Mutating a nanobody against an archaeal ester cyclase

The target is an ester cyclase from Archaea, possibly one domain of a larger protein. Its sequence is: MSIEDNKRIVLRFFEEGPSKGDLRAADELLAPNFALHTPLPSAPGIKGMNDVITACRSAFEHLNVTVEDMVAEEDKVAARFTARGIHKGAFMDLVPTGKSITMTGIEIFRIENGKIAELWGEANLLGLMQQLGILPPLGQ

The binder is a nanobody that starts as: DVQLQASGGGSVQAGGSLRLSCVASQNLSSNAIVGWYRQVPGSQRERVALIIFGLTAYAGSVEGRFTISRDNAKNSIYLQMNNLKPEDSAVYYCRAYSGKAYWGQGTQVTVSS

The site combines helical Leu125, Leu126 and Met129 with loop residues Thr38 to Pro41, Phe91 to Leu94, Ile134 and Leu135. Numbering is sequential along each chain, without an antibody scheme. All structures and binding effects here are computed rather than measured. Each step mutates the baseline, the best nanobody up to that point.

Ser98 in the nanobody's CDR3 has no steady contact with the target. Is S98D predicted to enhance affinity, reduce it or be neutral? It enhances predicted affinity and joins the baseline. Asp98 only grazes target Pro41, so the contacts do not explain the gain.

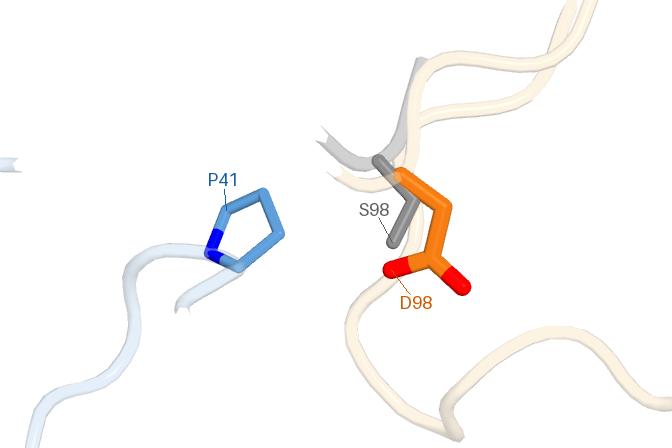
S98D near target Pro41, with the old side chain gray, the new one orange and target residues blue. Each close-up shows one of several predicted models, with close polar atoms joined by dashes; the text counts only contacts that most of the models share.

Thr56 in CDR2 brushes target Leu135, while Lys100 in CDR3 has no steady partner. Would you rate T56L with K100T as positive, negative or null for predicted affinity? Positive, most likely, and both are kept. Leu56 still only brushes Leu135 and Thr100 finds no partner, so the cause is unclear and neither mutation can be credited alone.

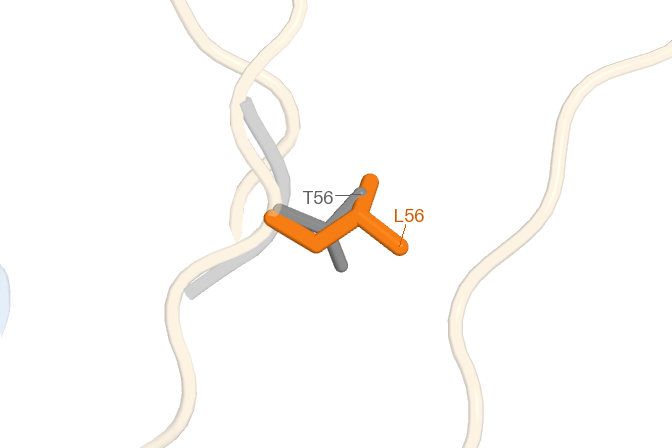
T56L, with no target residue close enough to draw.

Phe53 in CDR2 rests against target Leu40, Phe91, Leu125 and Met129. What is your best estimate: does F53K strengthen, weaken or preserve binding? It weakens it greatly, by this estimate, and is dropped. Lys53 hydrogen-bonds to the backbone of target Pro39 but gives up the ring's contacts, and binder residues 31, 52 and 55 each lose a contact too. One hydrogen bond probably cannot repay leaving this hydrophobic pocket unfilled.

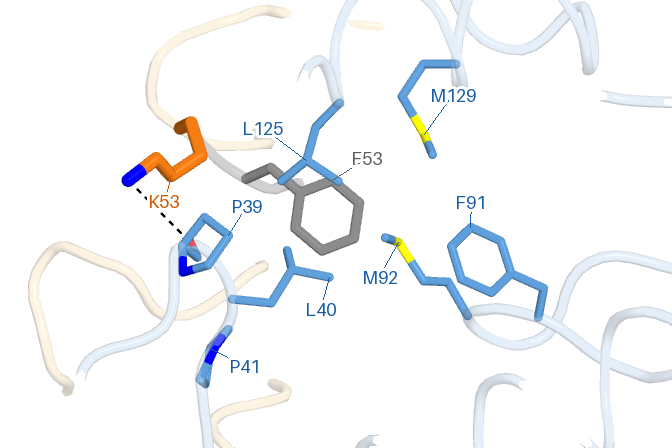
F53K among target Pro39, Leu40, Phe91, Leu125 and Met129.

Asn31 in CDR1 hydrogen-bonds to the backbone of target Thr38 and leans on Pro39, while Leu56 skims target Leu135. How would you classify N31L with L56R? The pair is predicted to reduce affinity sharply, and neither is kept. The variant cannot be placed reliably on the target. Leucine's side chain cannot hydrogen-bond, which may matter, but this step does not separate the two mutations.

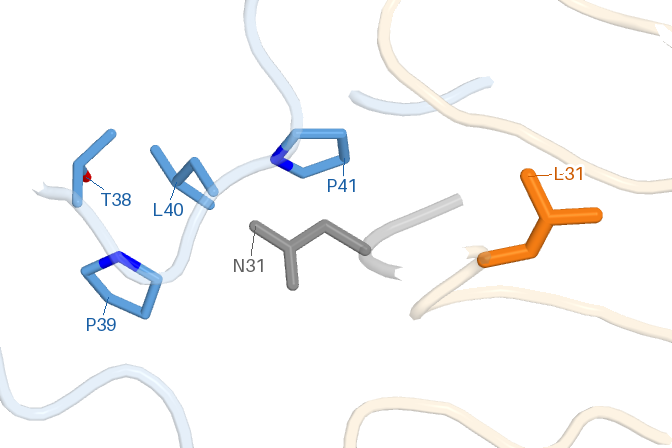
N31L beside target Thr38, Pro39, Leu40 and Pro41.

Tyr97 in CDR3 lies against target Met92 and Asp93. Is Y97D positive, negative or null for predicted affinity? Strongly negative, most likely, so Tyr97 stays. Asp97 merely grazes target Pro41. Binder Arg47 and Ile52 pick up target Ile134 and Met92, but residues 31, 52 and 53 lose other contacts. A short acid probably covers Met92 poorly and may repel Asp93.

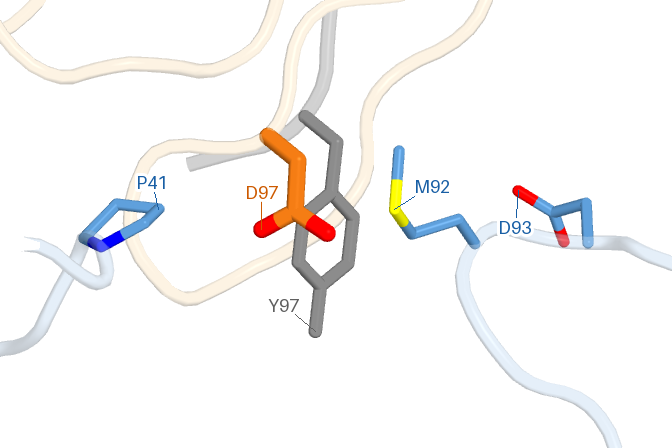
Y97D near target Pro41, Met92 and Asp93.

Asn31 still holds the target's Thr38 backbone and touches Pro39. Would you expect N31L alone to strengthen, weaken or preserve binding? It weakens it severely, by this estimate, and is discarded. Again no dependable binding arrangement emerges. N31L therefore suffices for a large loss without L56R, plausibly because it removes the hydrogen bond.

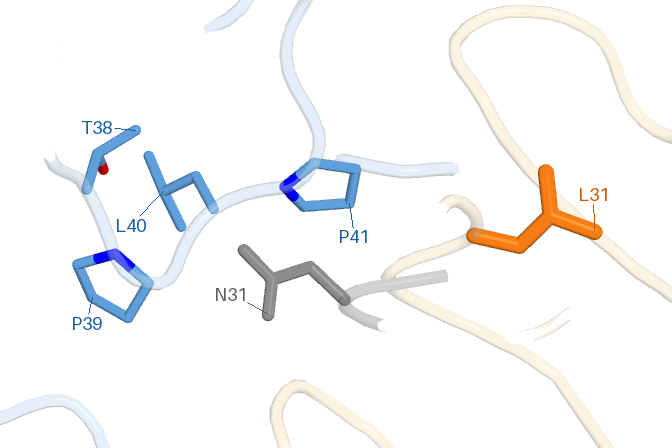
N31L, laid onto the baseline's pose, beside target Thr38 to Pro41.

Ile52 in CDR2 contacts target Leu94 and Met129. Is I52V predicted to be affinity-enhancing, affinity-reducing or neutral? Affinity-reducing in the model, so Ile52 remains. Val52 keeps Met129 but loses Leu94. With one carbon fewer, it appears too short to bridge them.

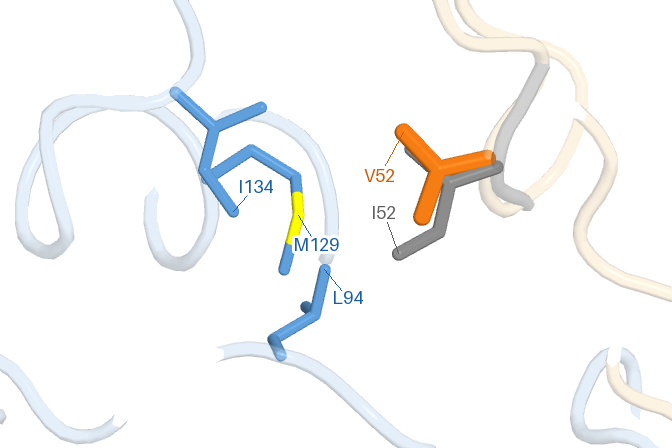
I52V near target Leu94, Met129 and Ile134.

In CDR3, Arg95 lies against target Asp93 and forms a salt bridge with it, while Tyr97 covers target Met92 and Asp93. How would you rate R95K with Y97H? Negative for predicted affinity, and the baseline stands. Lys95 keeps the salt bridge, but His97 retains only Met92. Binder Leu55 loses target Met129, while Arg47 gains Ile134. The smaller ring may be responsible, though the lysine cannot be ruled out.

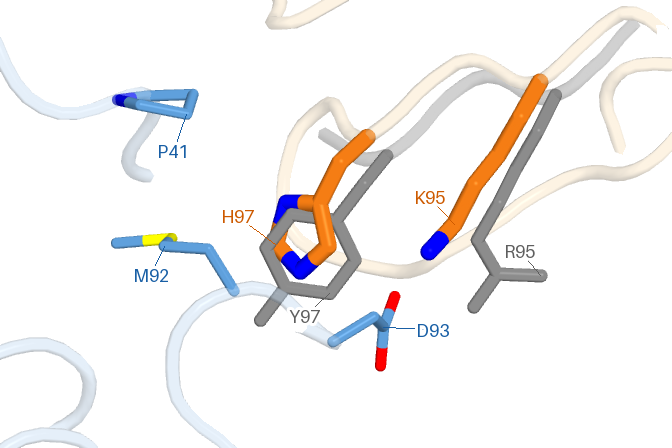
R95K and Y97H near target Pro41, Met92 and Asp93.

Asn31 has the same partners as before, the target's Thr38 backbone and Pro39. By your estimate, does N31K strengthen, weaken or preserve binding? It strengthens predicted binding and enters the baseline. Lys31 keeps both interactions. Unlike leucine, lysine and asparagine can donate side-chain hydrogen bonds, which may be what this position needs. The matching contacts leave lysine's advantage unexplained.

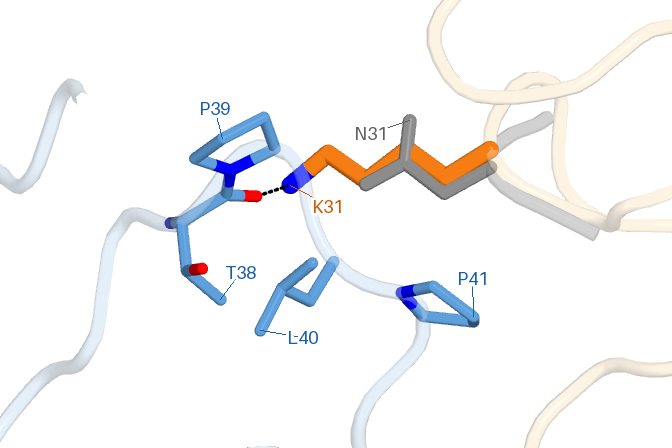
N31K beside target Thr38, Pro39, Leu40 and Pro41.

Phe53 now sits against target Leu40, Leu125 and Met129. Would you class F53V as enhancing, reducing or neutral for affinity? It greatly reduces predicted affinity and is set aside. Val53 only skims target Pro39, Leu40 and Leu125. Binder Ile52 trades Leu94 for Met92, and Tyr97 loses both its partners. Hydrophobicity alone seems insufficient without the size to fill the pocket.

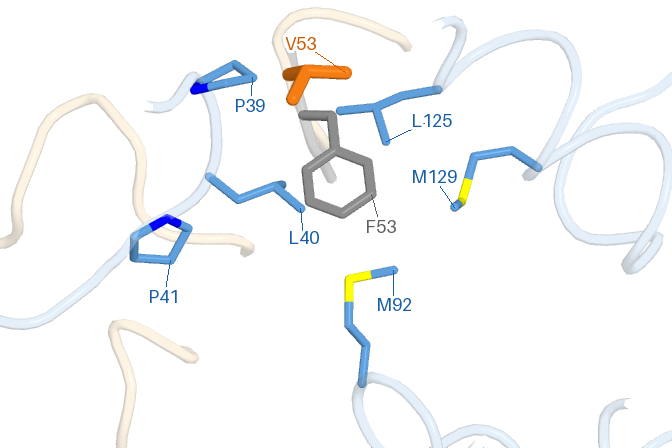
F53V among target Pro39, Leu40, Leu125 and Met129.

Ile33 in CDR1 presses against target Met92. Is I33S likely to be positive, negative or null for affinity? Positive, according to the prediction, and it is carried forward. Ser33 touches Met92 only lightly, while binder Ile52 gains a contact with it. The smaller side chain may give Met92 room to settle against CDR2.

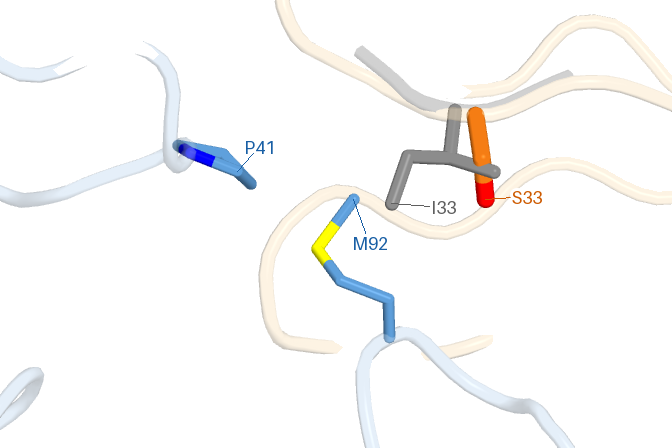
I33S near target Pro41 and Met92.

Lys31 now bonds to the target's Thr38 backbone and runs along Pro39, Leu40 and Pro41. Phe53 meets target Leu40, Phe91, Met92, Leu125 and Met129. Would you estimate that K31V with F53M strengthens, weakens or preserves binding? It weakens it greatly, by this estimate, and both are dropped. The variant has no trustworthy placement. Losing either the hydrogen-bond donor or the rigid ring could be to blame.

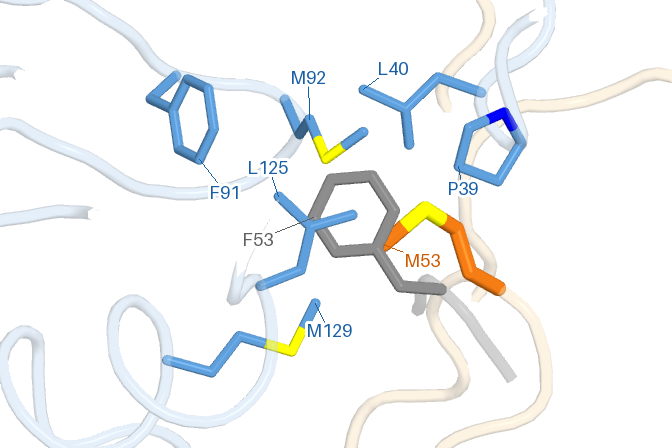
F53M among target Leu40, Phe91, Met92, Leu125 and Met129.

Asp98 makes only glancing contact with target Pro41. How would you classify D98F? It reduces predicted affinity, so Asp98 stays. Phe98 actually makes fuller contact with Pro41, which shows that more contact need not help. Since aspartate outperforms both serine and phenylalanine, its charge may matter, but the contacts do not show how.

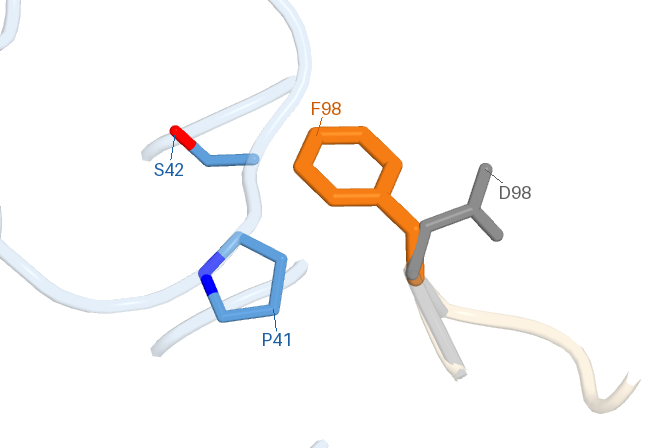
D98F near target Pro41 and Ser42.

Phe53 remains surrounded by target Leu40, Phe91, Met92, Leu125 and Met129. Would you rate F53Y as positive, negative or null for predicted affinity? Strongly negative, most likely, and it is not kept. The variant's position on the target is uncertain. Tyrosine adds only a hydroxyl, which suggests that the pocket lacks either room or a polar partner for it.

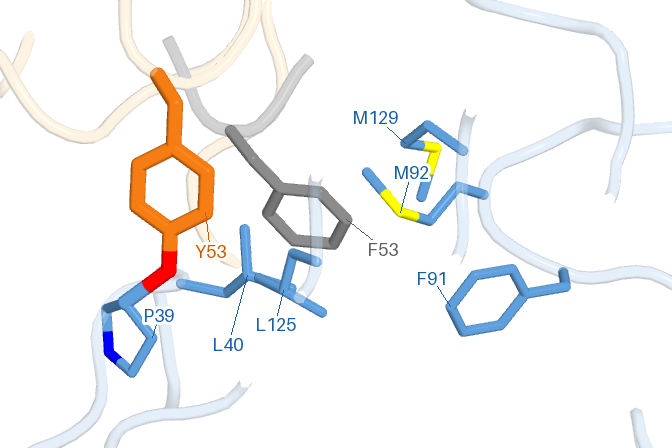
F53Y among target Leu40, Phe91, Met92, Leu125 and Met129.

With Ser33 in place, Ile52 contacts target Met92 as well as Leu94 and Met129. What is your estimate for I52V in this setting? It weakens predicted binding greatly, more than before, and Ile52 is retained. Val52 holds only Met129. Shortening the side chain probably costs more now because Met92 is lost along with Leu94.

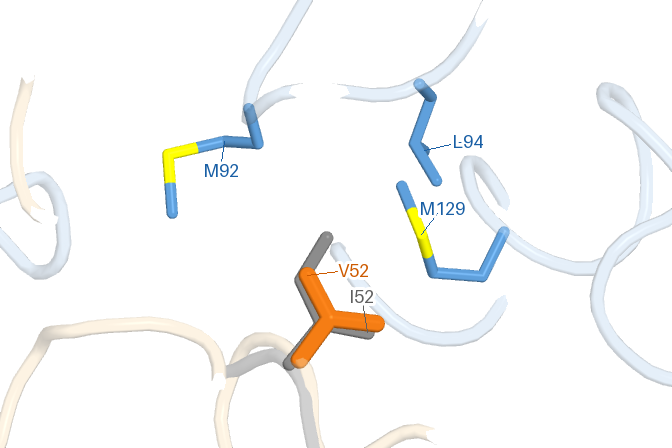
I52V near target Met92, Leu94 and Met129.

Tyr97 still lies against target Met92 and Asp93. Is Y97I predicted to enhance affinity, reduce it or be neutral? It reduces it sharply in the model, and the baseline is unchanged. Ile97 touches the same residues, so the contacts alone do not explain the loss. Tyrosine's broad, flat ring may fit here better than any of the smaller replacements.

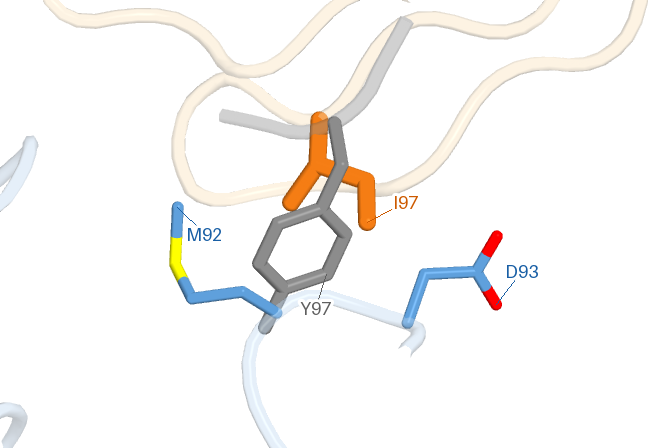
Y97I near target Met92 and Asp93.

The best design overall carries N31K, I33S, T56L, S98D and K100T. It is predicted to bind far better than the starting nanobody, with a confidently modelled interface. Its sequence is: DVQLQASGGGSVQAGGSLRLSCVASQNLSSKASVGWYRQVPGSQRERVALIIFGLLAYAGSVEGRFTISRDNAKNSIYLQMNNLKPEDSAVYYCRAYDGTAYWGQGTQVTVSS

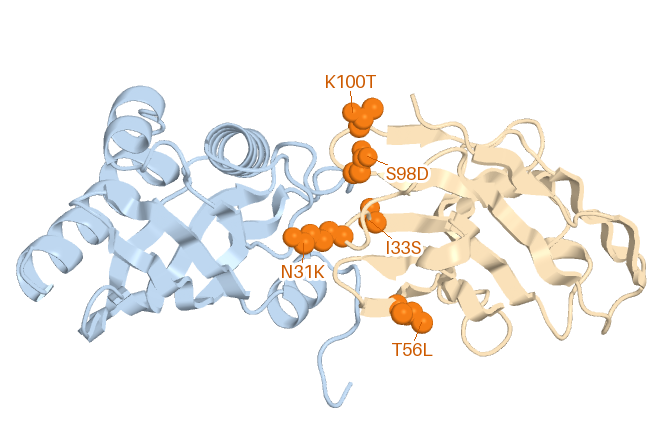
The final complex, with the target pale blue, the binder pale orange and side chains that differ from the start as orange spheres.

Against this target, the predictions favor a hydrophobic CDR2 flanked by polar anchors. Binder Phe53 fills the pocket of target Leu40, Phe91, Met92, Leu125 and Met129, and Ile52 spans Met92, Leu94 and Met129. Binder Leu55 and Ala57, never varied, extend the contact to target Leu126, Ile134 and Leu135. Position 31 favors a hydrogen-bond donor for the target's Thr38 backbone, with lysine the best tried. Tyr97 covers target Met92 and Asp93, while Arg95 supplies a positive charge for Asp93. Small serine is preferred to isoleucine at 33, and aspartate to serine or phenylalanine at 98. The predictions argue against leucine at 31, shortening Ile52, replacing Tyr97 with aspartate or isoleucine, and putting a charged, small or hydroxyl-bearing side chain at 53.